# Reading a minibinder interface on an Actinoplanes PH domain-containing protein

The binder covers a surface made largely of β-strands on its target, a PH domain-containing protein from Actinoplanes. Aromatic and small hydrophobic side chains lie along this surface, bordered by charged loops and an arginine-rich helix.

Target sequence: MSIDRTSPSTPRCGWAVYYADRRIVVTSWYVETRAGRYPIADLDGVLRHLDFRHQGRGPRWMEIRAVYRGVDVLLFGTRDKADFERVRRALIRAVEINSSPLP

The starting minibinder, 93 residues long: MLVASAKKITKKQYDKLAKELKGFEVLEDSDLGQIIFKWRKNGMLVLINLMKKGKTYEVYVNTIPLDPKATEKDLKKELKKAEKLVKKILKIN

Predicted structure:
Amino acid sequence: MSIDRTSPSTPRCGWAVYYADRRIVVTSWYVETRAGRYPIADLDGVLRHLDFRHQGRGPRWMEIRAVYRGVDVLLFGTRDKADFERVRRALIRAVEINSSPLP
Amino acid sequence: MLVASAKKITKKQYDKLAKELKGFEVLEDSDLGQIIFKWRKNGMLVLINLMKKGKTYEVYVNTIPLDPKATEKDLKKELKKAEKLVKKILKIN
């Protein structure tokens, strides 16, 4: 048997993972970062992304920030545009699922 | 708490991992170029994310607490087991 792991994989609460790398894990329930765990339900307002350029030249620094229980927090930052877009899409998905009316 | 590791892999290794991990829950997202395999163990969630970034390929391994009693030591132990599984699969190449 080349793989020893056959486990039930369905969470009872509809738990999903949208993105995972070394710096961030985005789930339907929370965002896990090096700085902490941020339950999606506790994030106020819209995810904000900031794009910094050094006088219009050089590597971009891009950030995704949110308000967590009244405090502005950094969820993710990178100079890699492709990684930024991957994380941004995953975070938007997680926020939308938590804020959308049920059908 | 974030406990994770990453490794660059070849396309052949990517294909091998994708094939051998099919026994776990799979979440594919072609827009993000990733395949996430996940399972629960001892109050933790174990994640293996296979990511295609243009012409390069990477594997990420994460463990996340689901039980508030799970400790960082527990997470690191499960991470090492998941890393060993990845290494076992890839050495068969």

The binder presents five strands and nearby loops to this surface. Each candidate carries one or two mutations and is compared with the parent sequence, meaning the best design so far. All structures and binding outcomes here are computed, not measured.

## Met1Ile

Owing to Met1Ile, the complex is predicted to weaken greatly. In the parent, the binder's first residue hydrogen-bonds through its backbone to target Glu32, whereas the candidate has no reliably modelled position on the target. Isoleucine has the same backbone groups, so the old contact does not explain the loss.

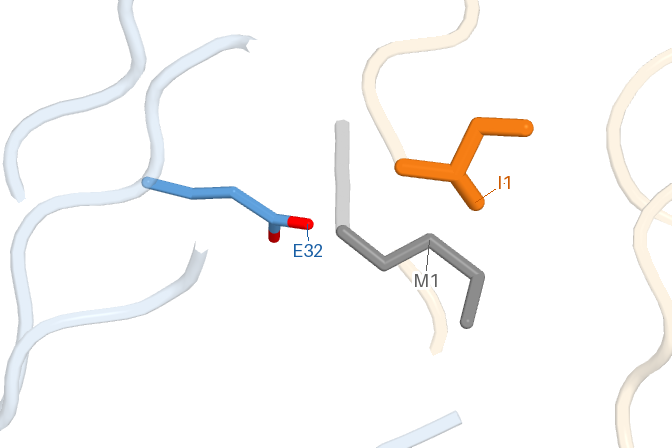
Met1Ile near target Glu32, with the old side chain gray, the new one orange and target residues blue. In every panel, a dashed line is a polar contact in that particular model; the text goes by what most predictions agree on, which may be fewer bonds.

## Asn49Asp

Relative to the parent, Asn49Asp is predicted to be very detrimental to binding. Asn49, on binder strand 4, hydrogen-bonds to the backbone of target Ala20; with aspartate, the binding arrangement becomes uncertain. Aspartate has nearly the same shape but cannot donate a hydrogen bond, and its charge is costly to bury. Either could account for the result.

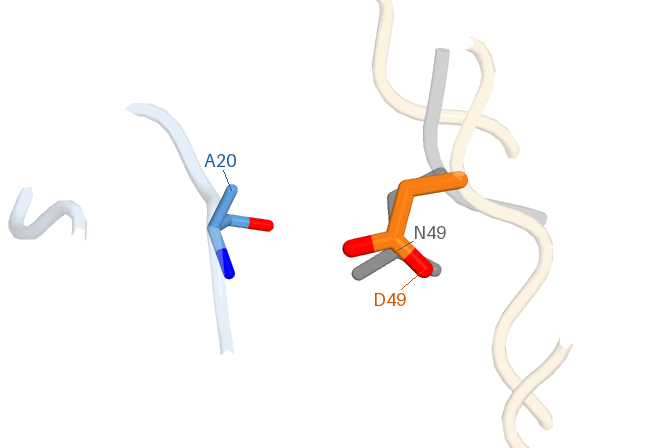
Asn49Asp beside target Ala20.

## Leu2Phe and Leu45Met

The computed change in binding for Leu2Phe with Leu45Met is a large decrease. In the parent, Leu2 in the binder's opening loop rests against target Glu32 and Thr33, and Leu45 on strand 4 meets target Trp15. The candidate yields no trustworthy complex. Both replacements are hydrophobic, so shape may be the difficulty, but their effects cannot be separated.

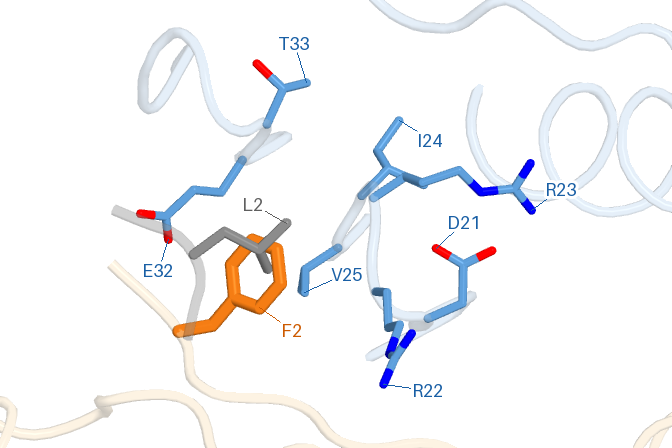
Leu2Phe with target residues including Arg22, Ile24, Glu32 and Thr33.

## Leu45Phe and Tyr60Phe

If Leu45Phe and Tyr60Phe are introduced, binding is expected to weaken sharply. The first puts a bulky ring where leucine touches target Trp15. The second removes the hydroxyl from a strand 5 tyrosine lying against target Asp21 and Arg22. No dependable placement emerges, and either crowding or the missing polar group could be responsible.

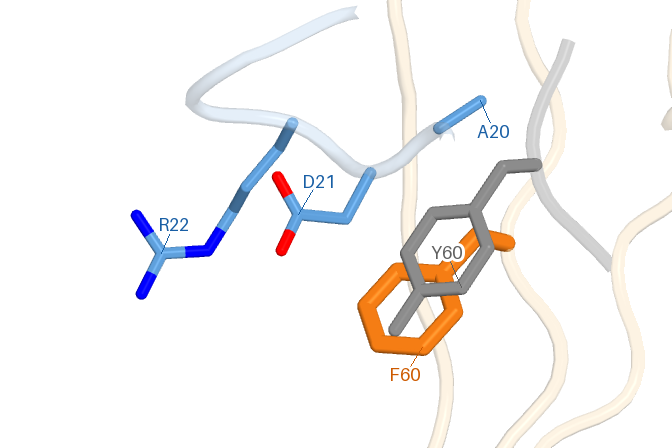
Tyr60Phe near target Ala20, Asp21 and Arg22.

## Lys38Tyr

For the binder carrying Lys38Tyr, predicted association is favored over the parent. Lysine on strand 3 hydrogen-bonds to the backbone of target Trp15, while tyrosine lies against that residue instead. A broad aromatic face plausibly suits this hydrophobic patch better than a flexible, charged chain. Elsewhere, binder Ile64 gains contact with target Glu32, and binder Leu66 leaves Trp15. This candidate becomes the parent.

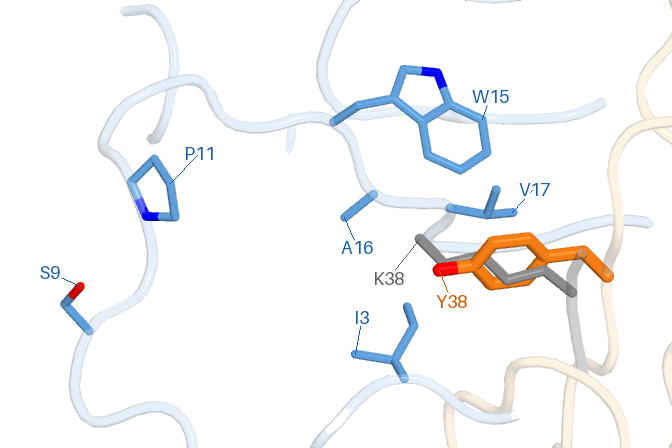
Lys38Tyr among target residues including Pro11, Trp15, Ala16 and Val17.

## Tyr60Asp

With Tyr60Asp, the modelled complex weakens greatly and has no well-defined arrangement. The mutation removes the ring that covers target Asp21 and Arg22. A carboxylate might seem a good partner for the arginine, but it would also sit near the aspartate. Lost surface and charge repulsion are both plausible causes.

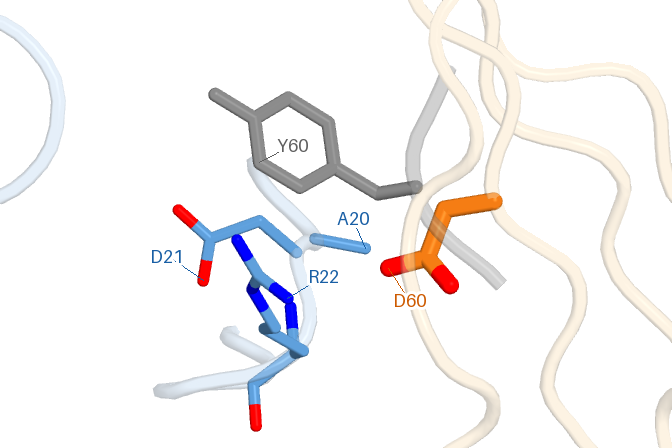
Tyr60Asp near target Ala20, Asp21 and Arg22.

## Ile36Leu and Lys53Gln

Ile36Leu with Lys53Gln is likely to be very detrimental to predicted binding. On strand 3, Ile36 touches target Val17 and Tyr19, but leucine keeps only Val17. On strand 4, Lys53 forms a salt bridge with target Asp83 while lying against the like-charged Arg86. Glutamine hydrogen-bonds to Arg86 and gives up the bridge. Binder Tyr38 also loses target Trp15. Relieving the repulsion apparently does not repay these losses, though neither mutation is tested alone.

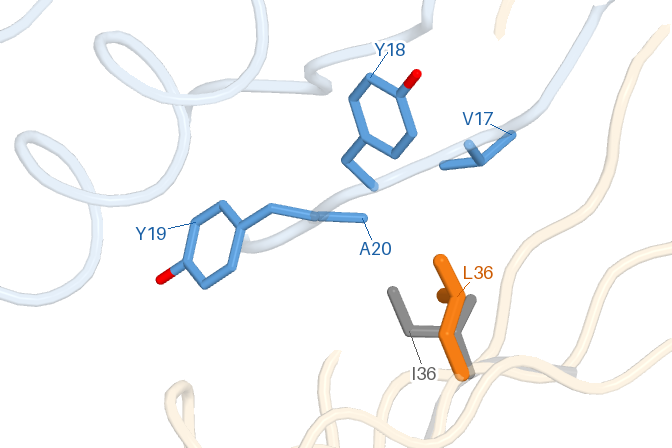
Ile36Leu beside target Val17, Tyr18, Tyr19 and Ala20.

## Asn62Ile and Leu66Glu

For Asn62Ile with Leu66Glu, computed binding increases. Asn62 on strand 5 hydrogen-bonds to the backbone of target Asp21 and touches target Val25; isoleucine instead fits against target Ala20 and Asp21. Binder loop position 66 only grazes target Tyr30 before and after, while binder Leu47 loses target Val17.

Isoleucine suits a β-strand and offers nonpolar cover for an alanine, and glutamate suits an exposed loop. Either or both may help. The pair is carried forward into the new parent.

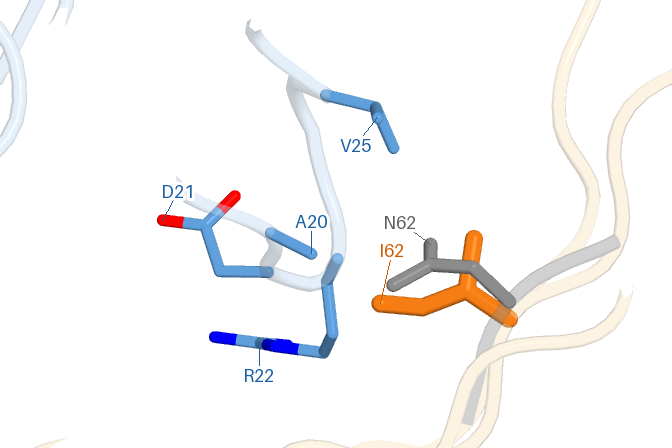
Asn62Ile near target Ala20, Asp21, Arg22 and Val25.

## Asp31Thr

If Asp31Thr is introduced, binding is predicted to stay about the same. This binder loop residue exchanges a salt bridge with target Arg89 for a faint touch, and binder Leu47 regains target Val17. The bridge may be worth little because water competes for both charges, or the regained contact may offset it. The parent is retained.

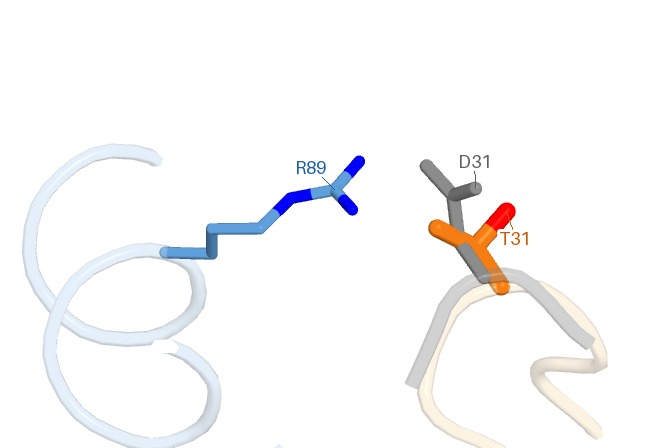
Asp31Thr beside target Arg89.

## Lys52Arg

The binder carrying Lys52Arg is on par with the parent in predicted association. Both side chains at this strand 4 position hardly reach target Arg86. Keeping the same charge at the margin of the interface presumably changes little, and the mutation is not adopted.

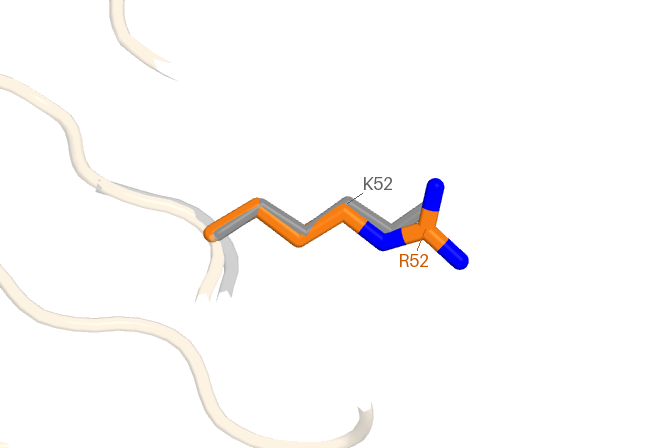
Lys52Arg, with no target residue close enough to be drawn.

## Ser5Trp and Met51Ile

With Ser5Trp and Met51Ile, the modelled complex holds about as well as before. Position 5 on strand 1 has no lasting target contact with either side chain. Met51 on strand 4 reaches target Tyr19 and Arg86, which the shorter isoleucine only brushes.

Binder Leu47 gains target Val25, binder Tyr38 loses target Val17, and the backbone hydrogen bond from binder Leu32 to target Arg86 disappears. These shifts appear to be tolerated, but the parent stays.

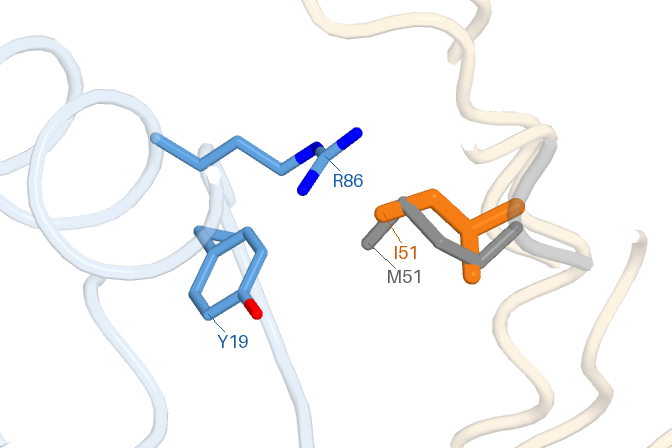
Met51Ile near target Tyr19 and Arg86.

## Ile64Leu

Relative to the parent, Ile64Leu is expected to be neutral for binding. Both isomers on strand 5 contact target Val25, Tyr30 and Glu32, suggesting that this patch accepts either branching pattern. Binder Leu47, Tyr38 and Leu32 show the same gain and losses as in the previous candidate. Isoleucine is kept.

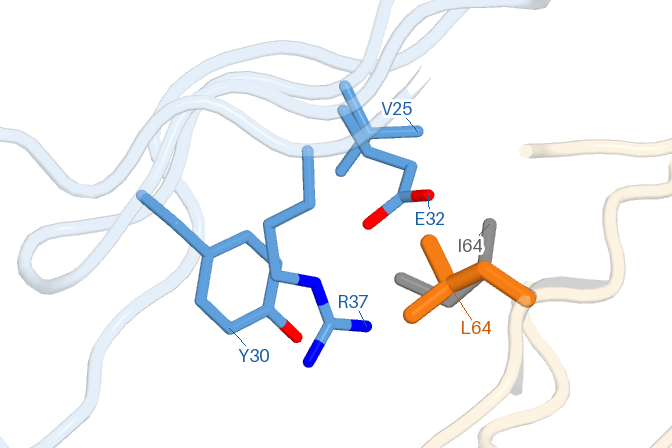
Ile64Leu among target Val25, Tyr30, Glu32 and Arg37.

## Ala4Arg and Pro65Arg

The predicted effect of Ala4Arg with Pro65Arg is a large decrease in binding. Ala4 on strand 1 touches target Arg22. Arginine keeps that contact and adds a hydrogen bond to the Arg22 backbone, but brings its charge near target Arg34. At the end of strand 5, position 65 keeps its backbone hydrogen bond to target Arg37.

Binder Leu2 loses target Ile24, and binder Leu32 and Met51 lose their interactions with target Arg86. Added positive charge near an arginine-rich surface is a plausible cause, as is the loss of proline's rigidity.

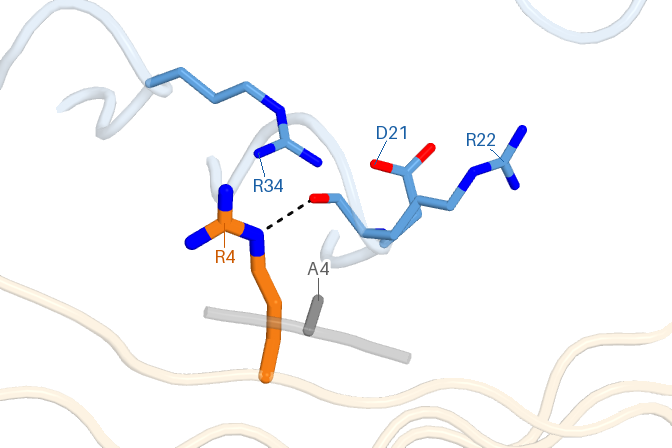
Ala4Arg near target Asp21, Arg22 and Arg34.

## Ile36Lys and Glu66Arg

If Ile36Lys and Glu66Arg enter the binder, predicted binding falls steeply, and no convincing complex remains. Lysine puts a charge where isoleucine covers target Val17 and Tyr19, which is probably unfavorable. Glu66 scarcely meets target Tyr30, but reversing its charge could also matter against a target with so many arginines.

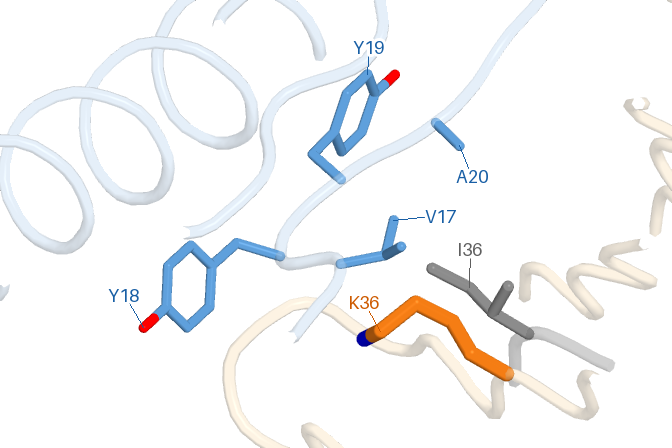
Ile36Lys beside target Val17, Tyr18, Tyr19 and Ala20.

## Tyr60Asn and Ile64Tyr

For the binder carrying Tyr60Asn and Ile64Tyr, predicted association is disfavored relative to the parent. Asn60 still touches target Asp21, but trades the ring's contact with target Arg22 for a hydrogen bond to that residue's backbone. Tyr64 retains target Val25, Tyr30 and Glu32 and adds a hydrogen bond to Tyr30.

Elsewhere, binder Leu2, Leu32 and Leu47 gain contacts with target Thr33, Tyr19 and Val25, respectively. Binder Tyr38 loses target Val17, and binder Leu32 and Met51 lose their interactions with target Arg86. The new hydrogen bonds may not repay the missing ring at position 60, though Tyr64 could share the cost.

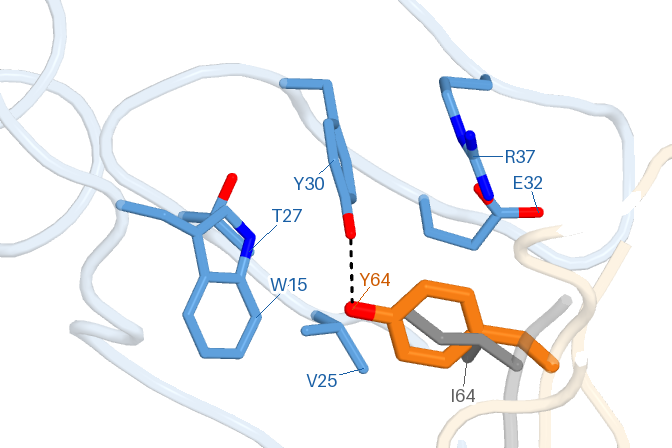
Ile64Tyr among target residues including Val25, Tyr30, Glu32 and Arg37.

## Ala4Ile and Ile62Lys

Owing to Ala4Ile and Ile62Lys, the complex is predicted to weaken greatly, leaving the binder's placement in doubt. Isoleucine adds bulk where alanine meets target Arg22. Lysine replaces the nonpolar contact with target Ala20 and Asp21, and although it might pair with the aspartate, it also approaches a loop bearing arginines. Crowding or a poorly accommodated charge could explain the result.

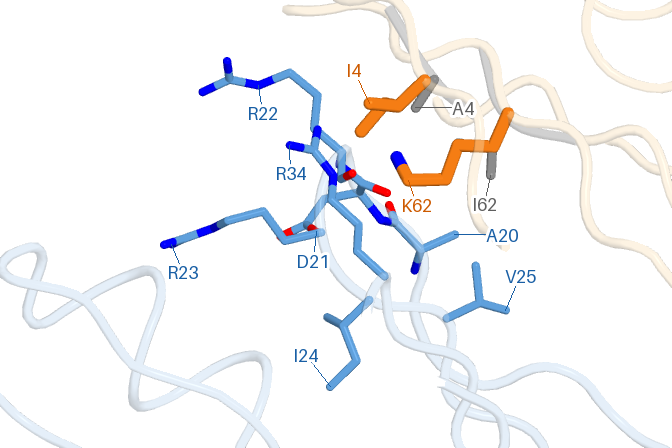
Ile62Lys and Ala4Ile laid onto the parent's pose, near target residues including Ala20, Asp21, Arg22 and Arg34.

## Leu27Tyr and Gln34Leu

Relative to the parent, Leu27Tyr with Gln34Leu is predicted to benefit binding. Leu27 on strand 2 only skims target Val17, whereas tyrosine lies against Val17 and Tyr18 and hydrogen-bonds to Arg93 on the target helix. On strand 3, Leu34 gives up glutamine's hydrogen bond to the target Tyr18 backbone but stays against target Tyr19.

Greater hydrophobic coverage, with a hydroxyl reaching the polar rim, offers a reasonable explanation, although neither mutation earns the credit alone. Both are kept.

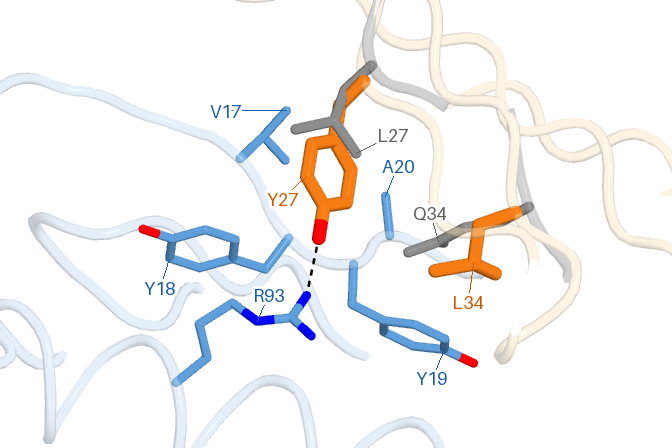
Gln34Leu and Leu27Tyr with target Val17, Tyr18, Tyr19, Ala20 and Arg93.

## The resulting design

The best design combines Leu27Tyr, Gln34Leu, Lys38Tyr, Asn62Ile and Leu66Glu. Its predicted binding is far better than that of the starting design, and its interface is modelled with confidence.

Final sequence: MLVASAKKITKKQYDKLAKELKGFEVYEDSDLGLIIFYWRKNGMLVLINLMKKGKTYEVYVITIPEDPKATEKDLKKELKKAEKLVKKILKIN

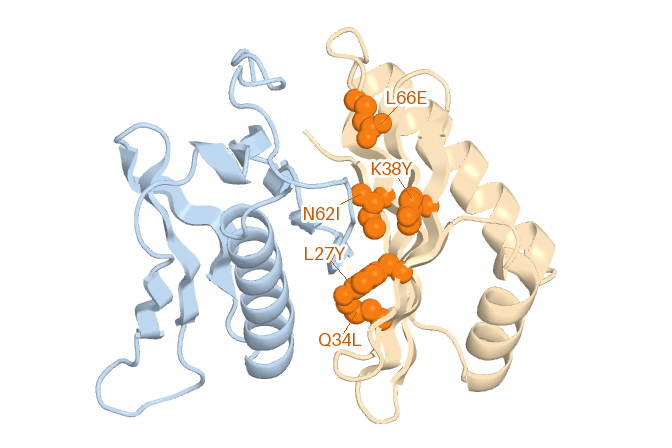
The whole final complex, with the target pale blue, the binder pale orange and side chains that differ from the start as orange spheres.

## What this target wants from a binder

The predictions favor hydrophobic and aromatic cover from target Trp15 through Ala20. Binder Tyr38 and Leu45 meet Trp15, while Tyr27, Leu34, Ile36 and Ile62 continue along the strip. Each improvement trades a hydrogen bond to the target backbone for a more hydrophobic side chain, although only Lys38Tyr shows this in isolation. Binder position 64 accepts isoleucine or leucine against target Val25 and Tyr30.

The models also favor keeping particular binder residues: Met1, a neutral Asn49 at the target Ala20 backbone, Tyr60 against target Asp21 and Arg22, and a small Ala4 beside Arg22. At the target helix, the best design retains salt bridges from binder Asp29 to Arg93 and from binder Lys53 to Asp83. Binder positions 5, 31, 51 and 52 tolerate the substitutions tried.

The predictions argue most directly against aspartate at binder positions 49 and 60, and isoleucine at position 1. Paired mutations also suggest avoiding positive charge at positions 4, 36, 62 and 65, and reshaping Leu45 or Ile36. Across this surface, a close nonpolar fit appears more useful for predicted binding than simply adding hydrogen bonds.